# Shaping a minibinder against rubrerythrin

The target, rubrerythrin from Bacillaceae: MYYVNPNSYNQLYRVYEGTYKQVSQAILEAIKGEAAAINFYSRLVKEAPNAKHKKDIAHALEDEKVHLQQFIQLFTTLTGKQPTYQVMQTQYSSYKEGLERAYEDELEAYEDYRNAYLLTQNLAVRDVFFRAMTDEIEHAIRFGFLRSSLS

The starting binder, 64 residues long: QSFLDMTRAEQTDYVLRAMRGYFAAEEEAPSEGGENPFVDHLKSLGFTDAEVAAAYDVLEELFQ

Co-folded model of the target and the binder:
């Protein structure tokens, strides 16, 4: 496919256009998820019952802020546009339920970011998704442990 | 000034801007156009054949 006649340029462009669209959309979905996580963890950390819980939730929260900044930078570089989105507010009835939801959200984010990482060989895109997905599985471990520490 | 004289970072920015310009033009008047519509777009911006090849090297780095 990577060869060499003028007609292959059009075929290559169509592949690259497809990748552009998939990657741009994956970044936008990541931005939405990160913004929602920041809103969620900002509320959850205030309910932490002790210093260990507060520290682990705050760690995840600070990581999500870095992820959001990196995804927005990547989106604007690639598309020339500012992302447009609403920040979803995660609902939960108790601190325990909040931890369970955070655990599930982090596992889902890990899988989504891994799928996005696999879309392209673009090193800048891969580096951002790789950092984010490895952080998200670490966060899932933290939330799972915090939840198990409660009765 | 010429595309070939740009740094790779400048070339990357240029190619992304050219691609976005092409998307806008396609949205307004979808081309039934020639055999290679994006190549035609680059040539309308003054690209030589050598510069088109270099632009496609950039596209490969970005979107392979």
């Amino acid at each position: 496919m990577y060869y060499v006649n003028p007609n292959s340029y059009n075929q290559l462009y169509r592949v690259y256009e497809g990748t552009y669209k998939q990657v741009s959309q994956a970044i936008l979905e990541a931005i939405k998820g990160e913004a929602a996580a920041i809103n969620f963890y900002s509320r959850l950390v205030k309910e932490a019952p002790n210093a260990k819980h507060k520290k682990d939730i705050a760690h995840a929260l600070e990581d999500e802020k870095v992820h959001l900044q990196q995804f927005i930078q990547l989106f604007t570089t690639l598309t020339g546009k500012q992302p447009t989105y609403q920040v979803m507010q995660t609902q939960y009835s108790s601190y325990k339920e909040g931890l369970e939801r955070a655990y599930e959200d982090e596992l889902e984010a890990y899988e989504d970011y891994r799928n996005a990482y696999l879309l392209t060989q673009n090193l800048a895109v891969r580096d951002v998704f790789f950092r984010a997905m490895t952080d998200e599985i670490e966060h899932a471990i933290r939330f799972g442990f915090l939840r198990s520490s409660l009765s | 000034q010429s595309f070939l004289d740009m740094t790779r970072a400048e070339q990357t920015d240029y190619v992304l801007r050219a691609m976005r310009g092409y998307f806008a033009a396609e949205e307004e008047a979808p081309s039934e156009g020639g055999e290679n519509p994006f190549v035609d777009h680059l040539k309308s911006l003054g690209f030589t054949d050598a510069e088109v090849a270099a632009a496609y090297d950039v596209l490969e780095e970005l979107f392979q």

The site centres on a helical stretch of the target rich in tyrosines: Y9, Y13, Y16 and Y20. Beside it, target L78 to G80 and the T120 to N122 loop offer hydrogen-bond partners. The binder meets this surface with three helices, a loop and its C-terminus.

Nothing here is tested in an assay; every structure and every effect on binding is a model's prediction. Each round makes substitutions in the best design so far, called the reference.

## The binder's loop and C-terminus

What does E35T+N36F+F38M+F63Y do? Binder E35 rests on target N7, N36 hydrogen-bonds to the target N10 backbone, F38 meets target Y13, and F63 nestles among target Y16, T19, Y20 and L78. The predicted effect is strongly negative. The model finds no convincing placement for the binder, and no single substitution can be blamed.

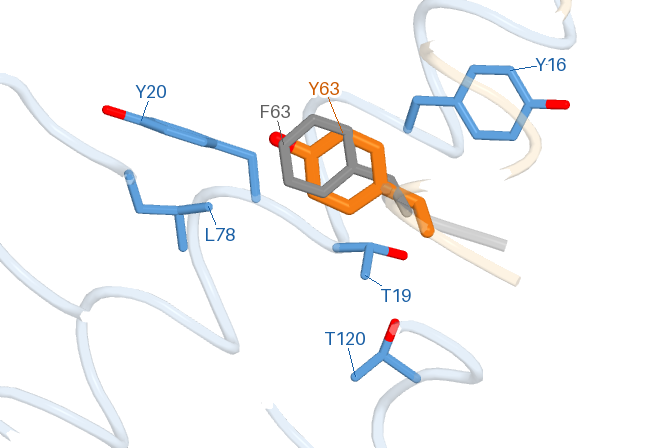
F63Y near target Y16, T19, Y20 and L78, overlaid on the reference pose, with the old side chain gray, the new one orange and target residues blue. These views use one predicted model apiece and draw its polar contacts as dashes; the description keeps to bonds found in a majority of the models.

How does F63M fare alone? Besides filling that hollow with its ring, binder F63 hydrogen-bonds through its backbone to target T19. Predicted affinity is far lower, with no reliable complex. A flexible methionine probably cannot replace the broad, rigid face of phenylalanine.

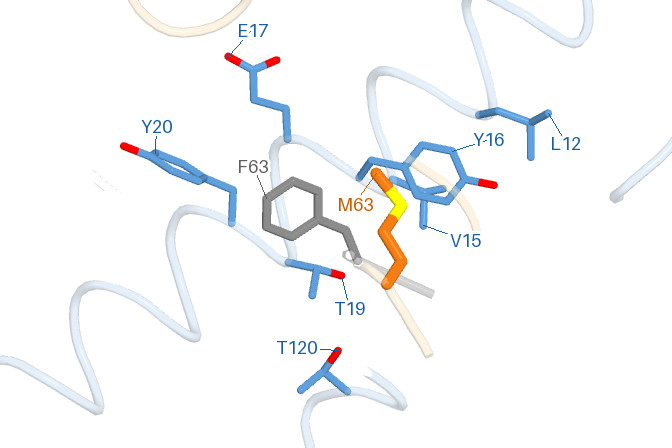
F63M overlaid on the reference pose, near target Y16, T19 and Y20.

What follows from R20Q+Q64N? Binder R20 hydrogen-bonds to the target L78 backbone and lies against target T79 and G80, while the backbone of binder Q64 bonds to target T120 and Q121. The pair is predicted to be very harmful, leaving the binding arrangement uncertain. Glutamine may lack the reach of arginine, though the effect of Q64N cannot be separated out.

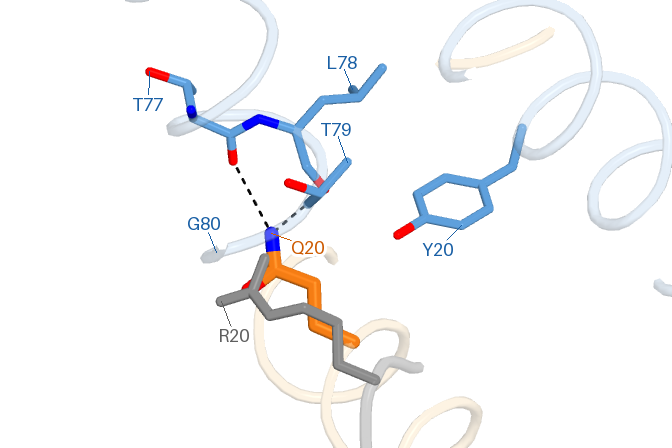
R20Q beside target Y20 and T77 to G80.

## Helix 1 and the edges of the site

Does R20K+F23Y change the picture? Binder R20 holds the target backbone at L78, and F23 leans on target E17 and Y20. The variant underperforms badly in silico and has no dependable pose. Both changes look conservative, but lysine lacks arginine's spread of hydrogen-bond donors and tyrosine adds a hydroxyl to accommodate; either could matter.

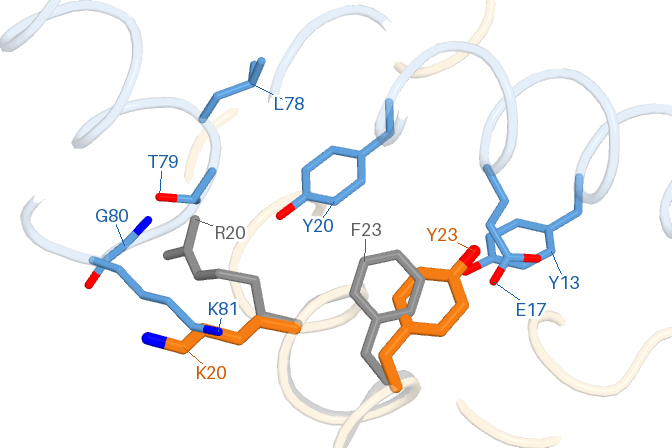
R20K+F23Y overlaid on the reference pose, near target E17, Y20, L78 and T79.

What about R20K+F23L+E35I+V39I? Along with the same helix 1 positions, this alters binder E35, against target N7, and V39, against target Y9. By the model, it is much less likely to bind. No trustworthy contacts remain to explain why, although losing R20 is a recurring suspect.

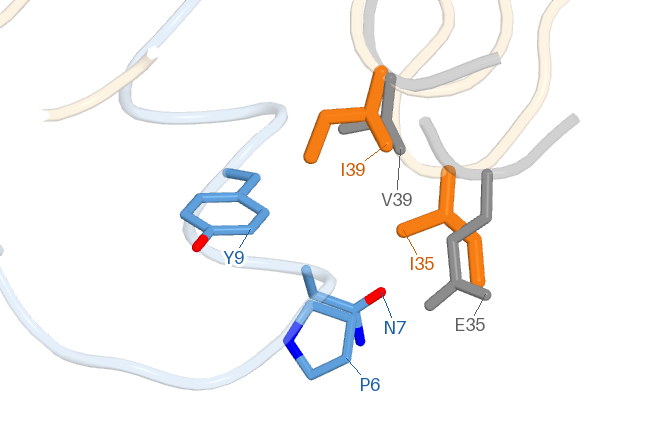
E35I+V39I overlaid on the reference pose, near target P6, N7 and Y9.

How does the binder respond to L62V? Its L62 hydrogen-bonds to target N122 through the backbone. Predicted affinity drops sharply, and the model cannot settle on a complex. That contact does not explain the result, since valine has the same backbone atoms. Its branching near the backbone may unsettle the end of helix 3.

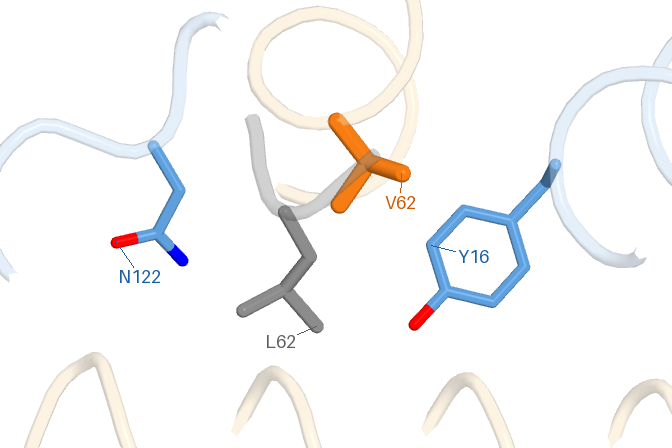
L62V beside target Y16 and N122.

What happens with M19N+N36F? Binder M19 spans target Y13, E17 and Y20, and N36 bonds to the target N10 backbone. The predicted effect is heavily negative, with no clear docking position. A short, polar asparagine plausibly suits the space between tyrosines poorly, but N36F may contribute.

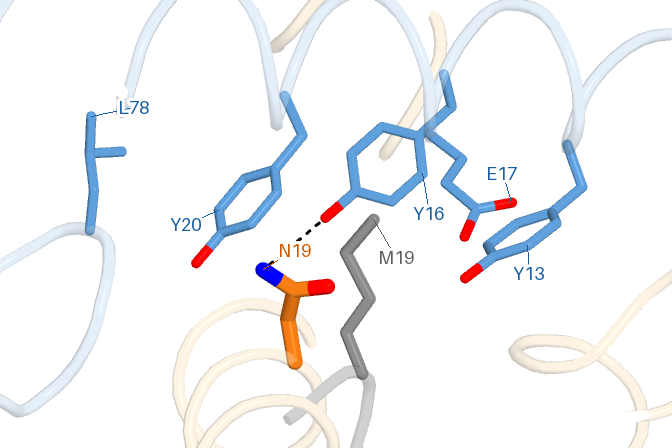
M19N among target Y13, Y16, E17 and Y20.

And N36M by itself? It replaces the binder asparagine that bonds to the target N10 backbone. Predicted affinity is higher, and this design becomes the reference. Binder M36 makes no lasting contact, but R20 gains a hydrogen bond to the target T79 backbone, while binder E26 comes near the like-charged target E17. The benefit may be indirect, perhaps through the loop's shape.

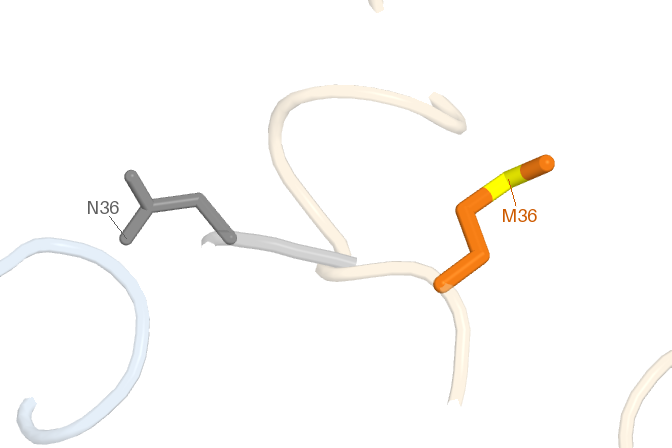
N36M, with the old binder overlaid on the new pose and no target residue close enough to draw.

## Along the target's tyrosines

What comes of F23M+P37S+V52I+Y56E? Binder F23 sits on target E17 and Y20, P37 grazes target N10, and V52 meets target Y9. Binder Y56 covers target Y9, L12 and Y13 and bonds to the target Y9 backbone. The set is predicted to be severely harmful, and no credible complex emerges. Putting a charge into that largely hydrophobic patch is one likely cause.

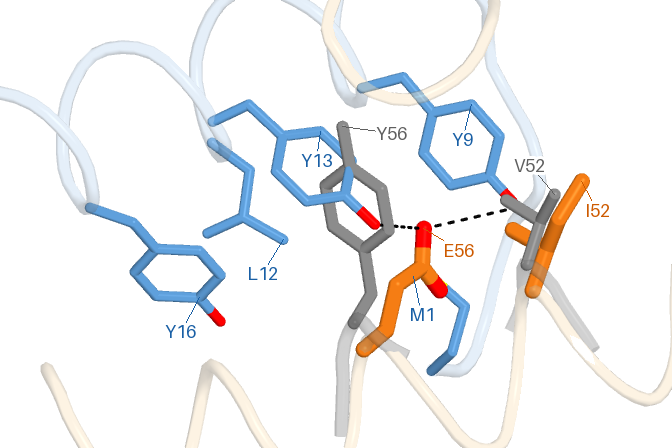
V52I+Y56E near target Y9, L12, Y13 and Y16.

Where does R20T+F23W+L59E+E61R lead? Binder R20 now bonds to the target backbone from T77 to T79, F23 contacts target E17 and Y20, L59 rests on target Y16, and E61 brushes target N122. The variant falls far below the reference in silico, with its placement unresolved. Lost reach at 20, extra bulk at 23 or charge at 59 could each be responsible.

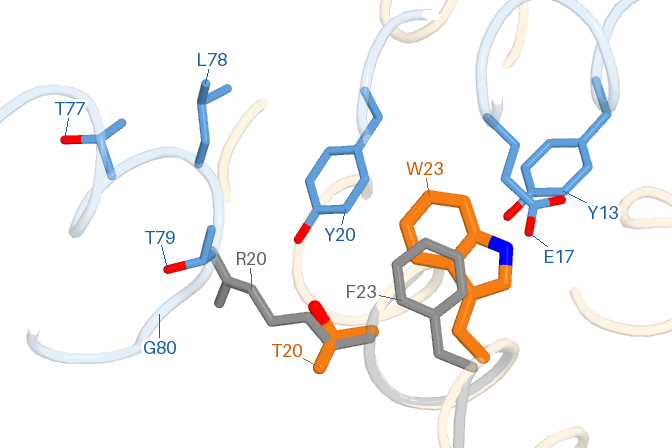
R20T+F23W overlaid on the reference pose, near target E17, Y20 and T77 to G80.

What is the effect of F23Y+E61R? Binder F23 lies on target E17 and Y20, whereas E61 only skims target N122. Binding is much less likely by the model, which offers no firm pose. The added hydroxyl may fit poorly, or the charge reversal may disturb helix 3.

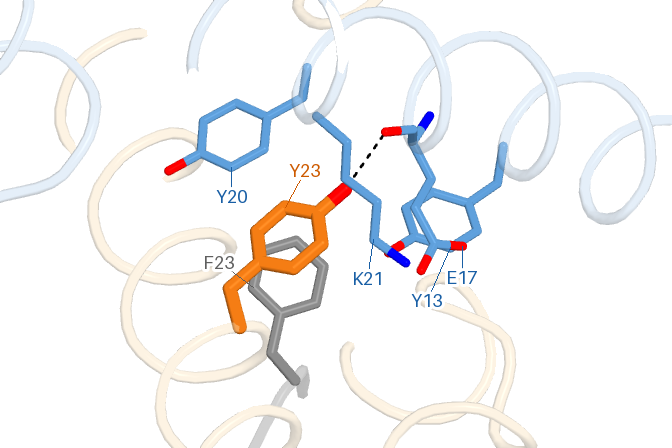
F23Y beside target Y13, E17, Y20 and K21.

How does P37N+F38L+E60R+F63E compare? Binder P37 lightly touches target N10, F38 meets target Y13, E60 lies along target Y16, and F63 fills the hollow by target Y20. Predicted affinity is far lower, without a well-defined interface. Since even methionine fares poorly at 63, a charged glutamate there is a reasonable suspect.

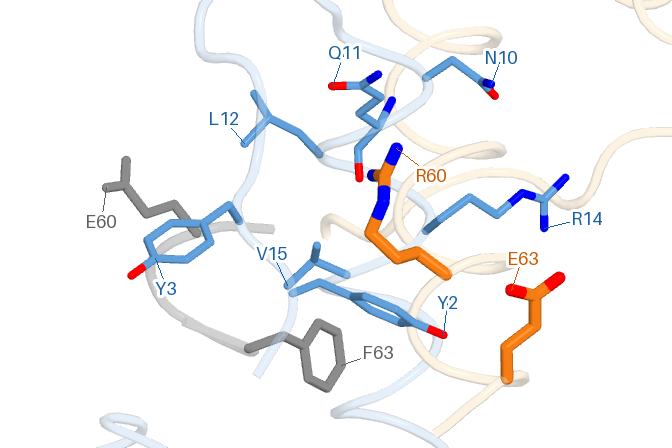
E60R+F63E overlaid on the reference pose, with target Y2, Y3, N10, L12 and R14.

What does E35K+Y56K bring? Binder E35 has no persistent contact in this reference, while Y56 covers target Y9, L12 and Y13. The predicted effect is strongly negative. Binder K35 gains a backbone hydrogen bond to target R14, but K56 touches only target L12. Binder M19 and Y22 lose target Y13, as Y22 picks up target E17 and F23 reaches target K21. Removing the ring at 56 probably loosens the packing around target Y13.

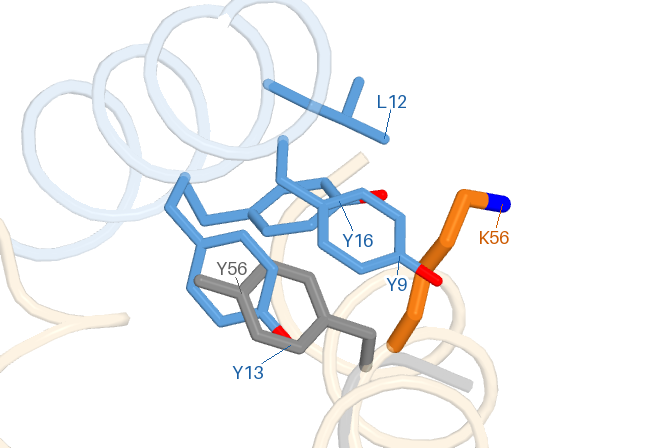
Y56K beside target Y9, L12, Y13 and Y16.

And what of A24K+Y56F? Binder A24 has no regular partner on the target, while Y56 combines ring packing with a hydrogen bond to the target Y9 backbone. The pair outperforms the reference in silico and is carried forward. Binder F56 gives up the bond yet still covers target Y9, L12 and Y13, and K24 makes no stable contact. The ring seems to matter more than the hydroxyl, although either substitution could supply the gain.

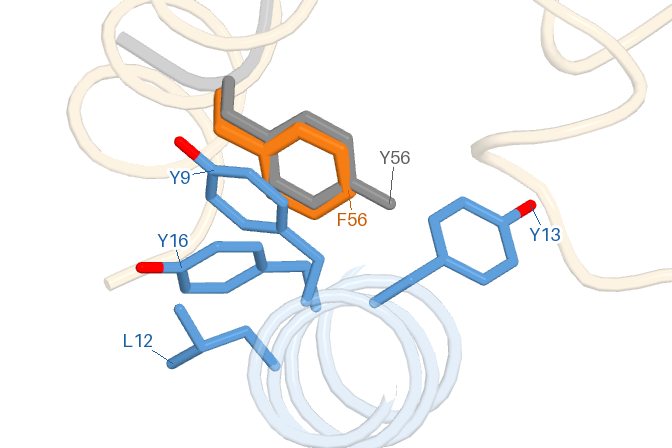
Y56F beside target Y9, L12, Y13 and Y16.

## Around target N10 and Y20

How does A9S+F23M+P37D+D40S turn out? Binder A9 and D40 have no consistent target contacts, F23 lies on target E17 and Y20, and P37 now presses on target N10. The set is predicted to be helpful and becomes the reference. Binder M23 keeps the ring's partners, and D37 adds a hydrogen bond to target N10, as do the backbones of binder F38 and V39. Binder M19 gains packing on target E17, while R20 leaves target G80. The network around target N10 is a plausible explanation, but no substitution is isolated.

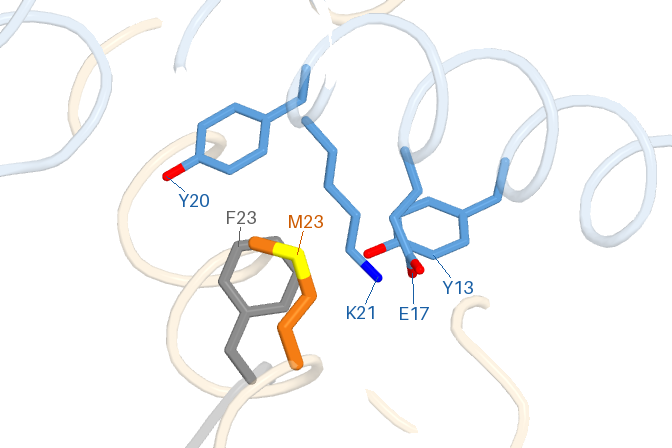
F23M beside target Y13, E17, Y20 and K21.

What does R20Y do on its own? Binder R20 bonds to the backbones of target L78 and T79 and rests against the latter. Predicted affinity is lower, so the reference stands. The new tyrosine leans on target K81 and makes none of those bonds, suggesting that arginine's long reach to backbone carbonyls is what suits this position.

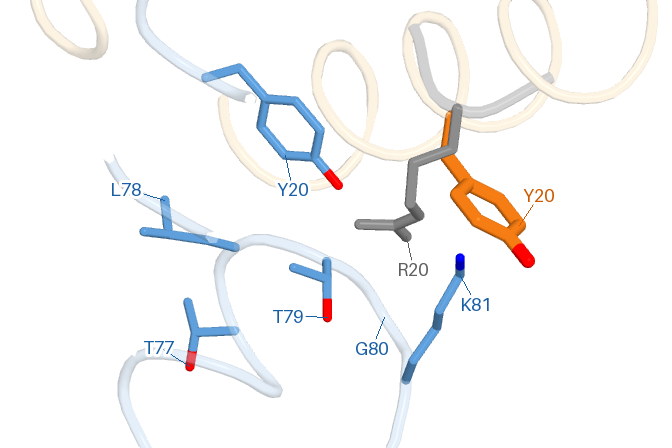
Binder R20Y near target Y20 and T77 to K81.

What results from M19R+F56D? Binder M19 spans target Y13, E17 and Y20, and F56 covers target Y9, L12 and Y13. The variant underperforms by a wide margin in silico and cannot be placed with confidence. Both substitutions put charges where nonpolar side chains lie against tyrosines, which likely makes burial costly.

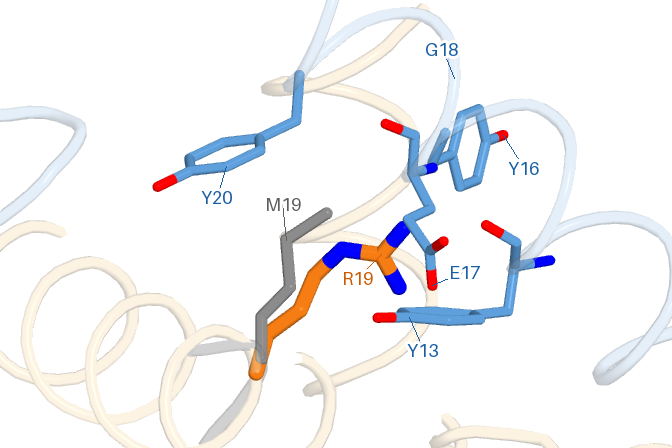
M19R overlaid on the reference pose, near target Y13, Y16, E17 and Y20.

## The whole interface

The best design carries A9S+F23M+A24K+N36M+P37D+D40S+Y56F. It far outperforms the start in silico, and its interface is predicted with confidence.

Its sequence: QSFLDMTRSEQTDYVLRAMRGYMKAEEEAPSEGGEMDFVSHLKSLGFTDAEVAAAFDVLEELFQ

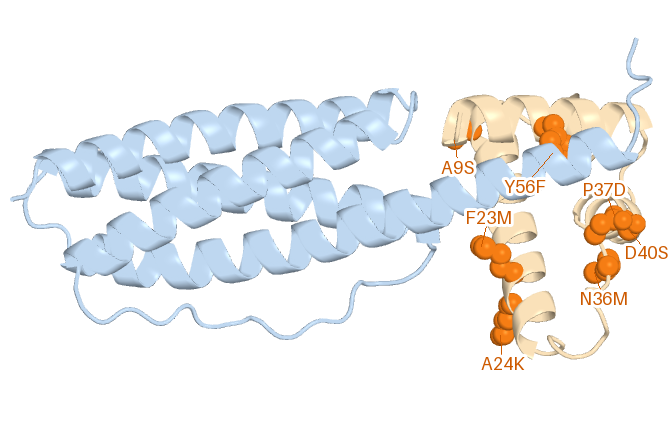
The final complex, with the target pale blue, the binder pale orange and side chains that differ from the start as orange spheres.

The predictions favor a hydrophobic face along the target's tyrosines. On the binder, that means phenylalanine at 63, an aromatic ring at 56, methionine at 19, and methionine or phenylalanine at 23, supported by F38, V39, V52 and L59.

Around that face, they favor well-placed hydrogen bonds: binder R20 to the target L78 and T79 backbone, binder D37 and the neighbouring backbone to target N10, and the binder's C-terminal backbone to target T120 through N122. Methionine is preferred to asparagine at binder position 36, even without a steady contact.

The predictions argue against replacing binder R20 or F63, and against valine at 62. They also suggest keeping charges out of binder positions 19, 56, 59 and 63, though that evidence comes only from combined substitutions.